Biochemist: How does the starting design, a 73-residue minibinder, sit on its target, a DinB-like domain-containing protein from unclassified Deltaproteobacteria?

Target: MLPNIQKQYDDLKLKLEALLQRLDSLTTERLYYKAGPDKWSIVEAVEHLVIAETGLIEELSKNIPISTLDPAAKTPDKHRIVIKVMERDIEVDVPHESLEPHGRTALEDLLAQWDDIRAMLPGLLAQIAPDKIEDPVFQHPFGGPLDIADTLQFFEVHFDNHMRHIDRILAQPEK

Starting binder: QSEFEKFLRQILDELDKYVRRKRGSPSSEFTKEEFLEAAQEFLLFDPDDAQKFYESFEVYRAKHGGDDSSSVR

Here is the predicted structure of the unmutated complex.
Amino acid sequence: MLPNIQKQYDDLKLKLEALLQRLDSLTTERLYYKAGPDKWSIVEAVEHLVIAETGLIEELSKNIPISTLDPAAKTPDKHRIVIKVMERDIEVDVPHESLEPHGRTALEDLLAQWDDIRAMLPGLLAQIAPDKIEDPVFQHPFGGPLDIADTLQFFEVHFDNHMRHIDRILAQPEK
Amino acid sequence: QSEFEKFLRQILDELDKYVRRKRGSPSSEFTKEEFLEAAQEFLLFDPDDAQKFYESFEVYRAKHGGDDSSSVR
């Protein structure tokens, strides 16, 4: 794994470990509580992250070691805007209905799924040749085709955005 | 694209709320200068990123002929 990519992977790993500790400290009632029918529970926020990262692994599997995406379609300015917005406390609707949580999967099953998909990531990242590091490997719905560094940057920022989302849920009373 | 344009609209709505609150005026188009200031103050964009964001908004506006409920000049 290339050194810069190794650091990004290590940071994602540490963030998930920290989230697991937070979830373990919460009651079942708190984890599944919804403030309204159009508001996510903590478990639904976790489900969204699992769905998004499943999509990440699927796209990387298609485009590593050989990209199927058009490098001329890369839109670095859109990616930069997406990153800056995601770093703020602005709630943005998911781009596709397929990224919406359905709210029917138990936390334990979501965490098992997440462990499985995260275990695939090091093997995929190790297959990226240094001379292909700028080839697009992920089609972002807002930011366009992304190389691996921009892809991992987005998923880190997206993760942190949803950690702040969980913080907002926890800051509100259940009633 | 449609998804990026939906994203821009959501961000423009938040910028519109910020500028209205700061101006104390409920209606009027924003100047370019007001847009850039809001992007830097509210979104914490540096000046170059604020300019690129403004350019993305202008492309969006040109495609939609000003149908957006928010406007920038």

Structural biologist: All structures and outcomes here are computed predictions, untested by experiment. The binder's first helix lays F7 against the target's V82, V85, V92 and F142. Its third helix faces a target helix where nonpolar I81 sits among charged D77, K78, R80 and K84. This design is our reference until a mutant beats it.

Biochemist: Does S56N in the binder help or hurt?

Structural biologist: Neither, by prediction. Serine, on helix 3, only grazes the target's I81. Asparagine makes fuller contact without evident benefit, so S56 stays.

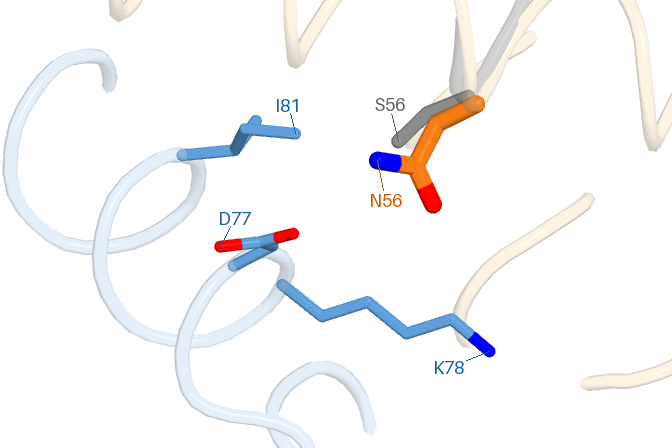
S56N near target D77, K78 and I81, with the old side chain gray, the new one orange and target residues blue. Only one of the repeated predictions is pictured each time, with dashes for its possible hydrogen bonds; the text counts only contacts that most of the models share.

Biochemist: Does Q10E retain, exceed or fall short of the reference's binding?

Structural biologist: It is predicted to fall short. Q10, on helix 1, rests against target V92 and D93 and hydrogen-bonds to the D93 backbone. The mutant cannot be placed reliably, perhaps because glutamate lacks the amide's hydrogen-bond donor and brings negative charge near an aspartate.

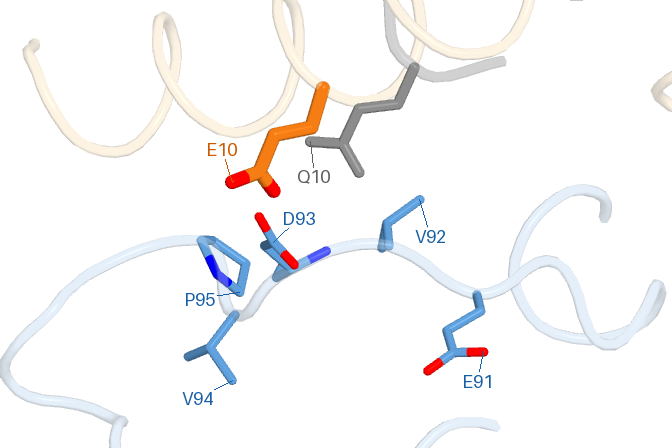
Q10E beside target residues E91 through P95.

Biochemist: How does F4M/L43N stack up?

Structural biologist: Behind the reference in predicted binding. Binder F4 contacts target K78 and F142, while L43, on helix 2, brushes target R88 and I90. No dependable arrangement emerges for the mutant, and either mutation could be responsible.

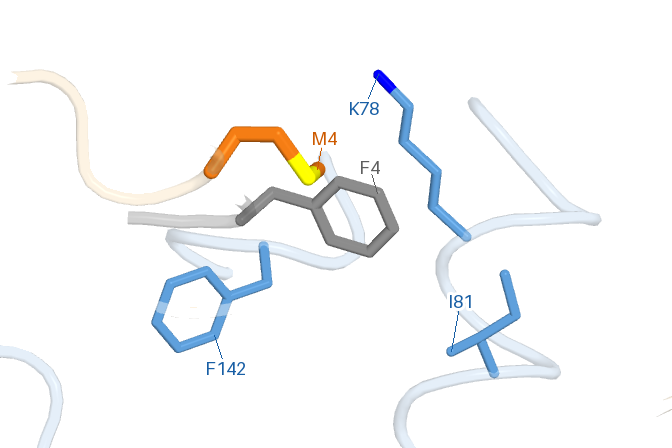
F4M with target K78, I81 and F142.

Biochemist: Does E3Q/F4L/F7W bind more tightly or more loosely?

Structural biologist: More loosely, the models suggest. All three original residues meet the target's F142 from helix 1, and the mutant's placement is uncertain. Tryptophan might crowd the valine-lined patch, but its effect isn't isolated.

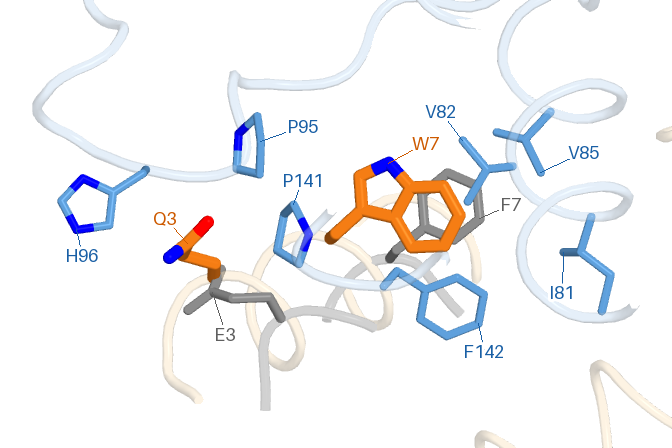
F7W and E3Q with target V82, V85, H96 and F142.

Biochemist: Does Q1M/E3M/R9K/K63R hold on more tightly?

Structural biologist: Seemingly not; its predicted grip stays similar. M3 keeps glutamate's contacts with target H96, P141 and F142 and adds P95. The other positions make no lasting contact, and the reference stands.

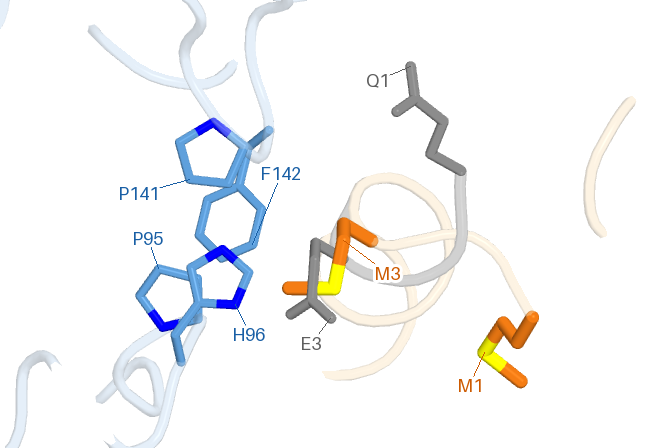
E3M and Q1M with target P95, H96, P141 and F142.

Biochemist: Does L44W help or hurt?

Structural biologist: Neither, as modelled. Leucine and tryptophan in this binder loop both lean on the target's R88, so extra bulk apparently buys nothing. L44 stays.

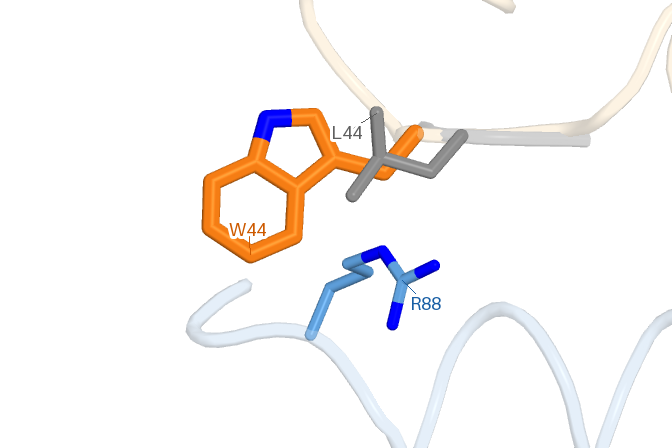
L44W beside target R88.

Biochemist: Does F53M retain the reference's binding, exceed it or fall short?

Structural biologist: It is expected to retain it. Both side chains reach target I81 from helix 3, suggesting that the ring is dispensable. The reference is unchanged.

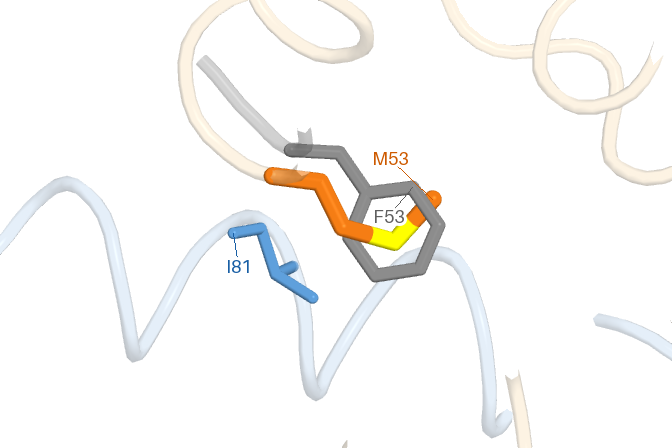
F53M beside target I81.

Biochemist: Where does E3A/F4M/I11M/D49Q stand against the reference?

Structural biologist: Behind it in the predictions, with no trustworthy bound structure. Besides altering positions 3 and 4, it replaces I11, which touches target V85, and neutralizes D49, which forms salt bridges with target R80 and K84. Losing that charge pairing could hurt, but the mutations can't be separated.

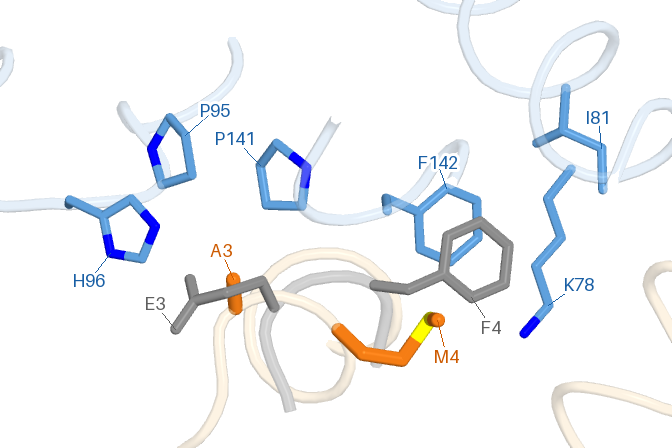
E3A and F4M with target K78, H96, P141 and F142.

Biochemist: Is binding tighter or looser with S56F?

Structural biologist: Tighter, by prediction. Where serine scarcely reaches target I81, phenylalanine lies against D77, K78 and I81, probably covering the isoleucine and the carbon portions of its charged neighbors. Binder F45 and D49 also gain contact with I81, binder D46 pairs with target K84, and binder K52 no longer puts its charge close to target R80. This becomes the reference.

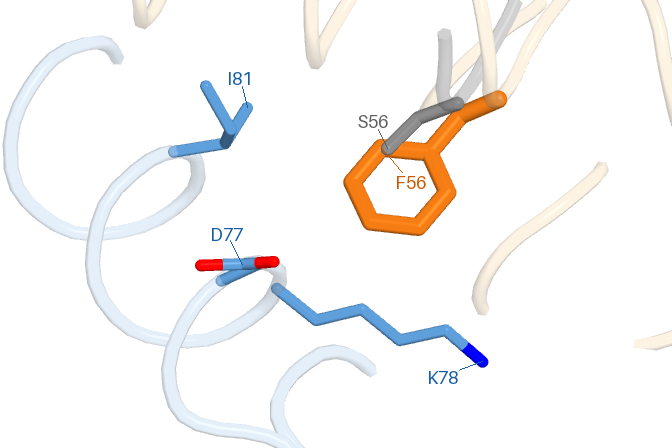
S56F with target D77, K78 and I81.

Biochemist: Does E14K/K52I grip more firmly?

Structural biologist: Seemingly yes, in the models. Position 52 trades a salt bridge with target D77 for packing against D77, R80 and I81, plausibly extending the nonpolar patch beside binder F56. On helix 1, K14 keeps contact with target I90 and adds E91, whose charge suits lysine. Binder L43 replaces F42 against I90, and the D46 salt bridge goes. Both mutations carry forward, their shares of the gain unknown.

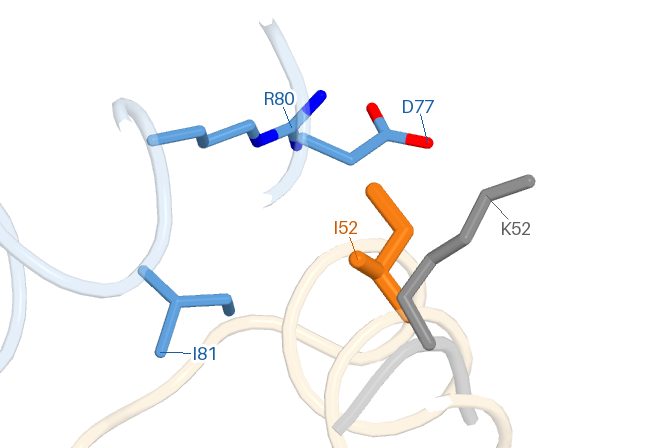
K52I with target D77, R80 and I81.

Biochemist: Does I52W help or hurt?

Structural biologist: It is predicted to hurt. Tryptophan touches the same target residues as isoleucine, but binder F56 loses target K78, although binder L43 gains a backbone hydrogen bond to target R88. The larger side chain may disturb F56, one helical turn away. I52 stays.

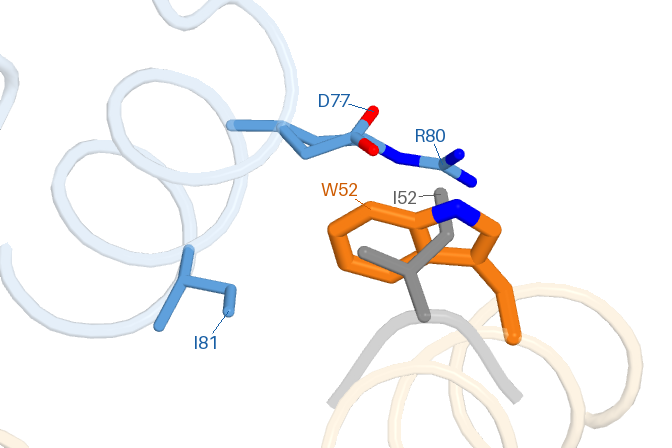
I52W with target D77, R80 and I81.

Biochemist: Does F4M/F56E match, exceed or fall short of the reference?

Structural biologist: Its computed binding falls far short, and no convincing placement remains. Both rings that meet target K78 are gone, and glutamate would put negative charge near target D77 and nonpolar I81. Either change could contribute.

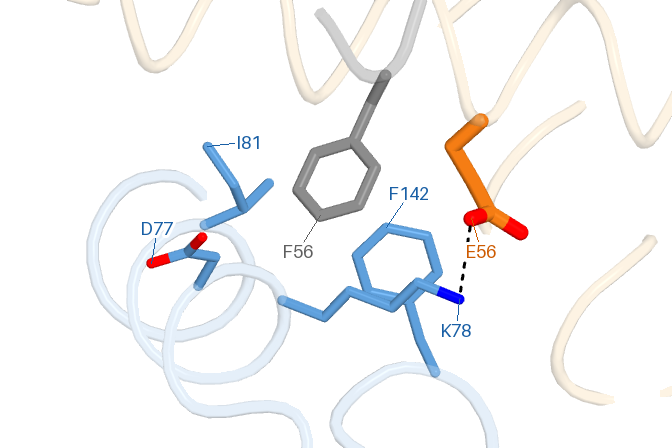
F56E with target D77, K78, I81 and F142.

Biochemist: How does Q10F/F56H compare?

Structural biologist: Far behind the reference in predicted binding. F10 keeps target V92 but loses D93 and its backbone hydrogen bond, while binder K14 loses target I90 and E91, and binder L43 loses I90. H56 keeps phenylalanine's contacts, though it is more polar. A poorer fit along the target loop is plausible, but neither mutation can be singled out.

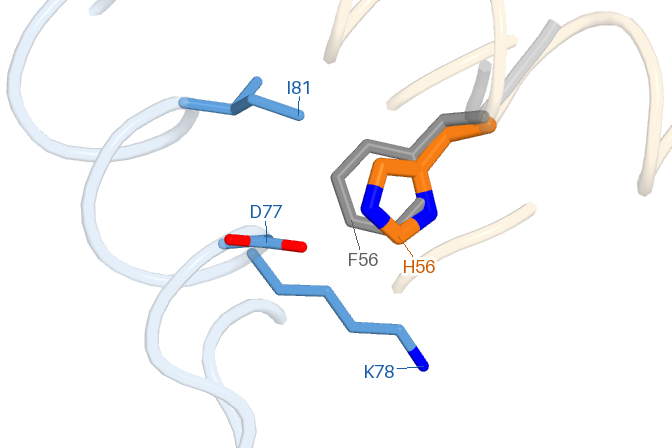
F56H with target D77, K78 and I81.

Biochemist: Does E3M/F53L/R61M bind more tightly or more loosely?

Structural biologist: More tightly, as computed, making it the new reference. E3 touches target P141 and F142 in the outgoing reference, and flexible, nonpolar M3 adds P95 and H96. L53 keeps target I81, and position 61 has no stable contact either way. E3M also appears in an earlier neutral mutant, so its added contacts may not explain the gain.

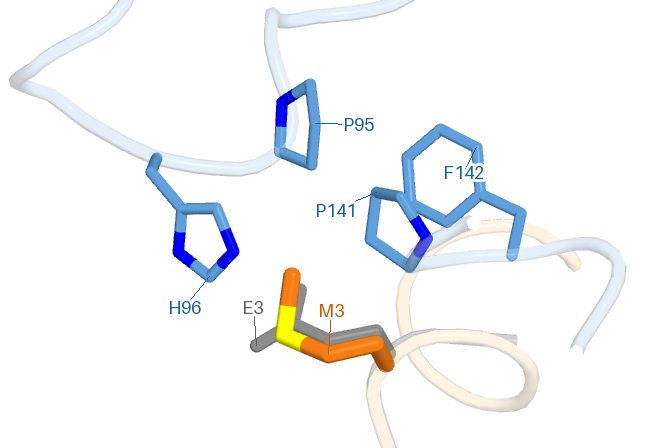
E3M with target P95, H96, P141 and F142.

Biochemist: Does Q1M/E5D/L44E/E55G hold the target more tightly?

Structural biologist: Seemingly yes, by prediction, and all four mutations are kept. Like leucine, E44 rests against target R88, but it adds a backbone hydrogen bond and brings a complementary charge. The other three positions have no consistent contact, and binder M3 loses target P141. E44 is a plausible contributor, though not an isolated one.

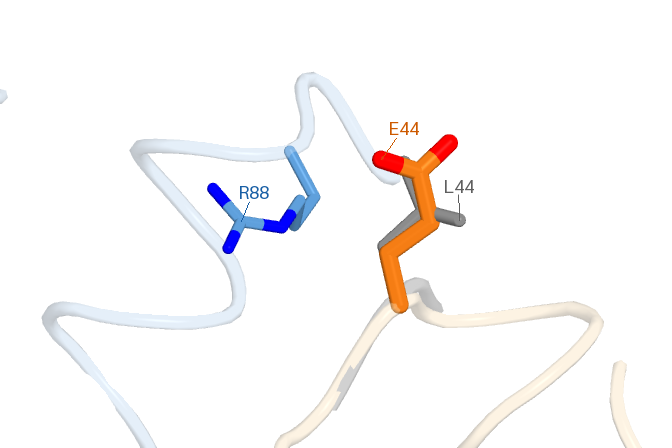
L44E beside target R88.

Biochemist: Which design is best overall?

Structural biologist: That last mutant, which has a confidently modelled interface and is predicted to be far better than the start. It carries Q1M/E3M/E5D/E14K/L44E/K52I/F53L/E55G/S56F/R61M.

Final binder: MSMFDKFLRQILDKLDKYVRRKRGSPSSEFTKEEFLEAAQEFLEFDPDDAQILYGFFEVYMAKHGGDDSSSVR

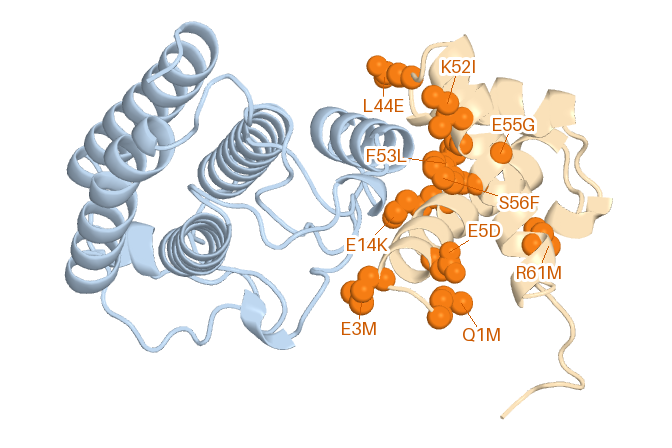
The final complex, with the target pale blue, the binder pale orange and side chains that differ from the start as orange spheres.

Biochemist: What does this target want from a binder?

Structural biologist: The predictions favor nonpolar cover around target I81: phenylalanine at binder position 56, the only gain traced to a single mutation, isoleucine at 52, and a hydrophobic residue at the more tolerant 53. On helix 1, they favor nonpolar M3, F4, F7 and I11, with Q10 hydrogen-bonding to the target's D93 backbone. Around these, the best design pairs opposite charges: binder D49 with target R80 and K84, binder E44 with R88, and binder K14 with E91.

They disfavor glutamate at 10 and tryptophan at 52. Every mutant replacing F4 or F56 also fares worse, as do those replacing F7, I11 or D49, though always alongside other mutations, so those cautions are less certain.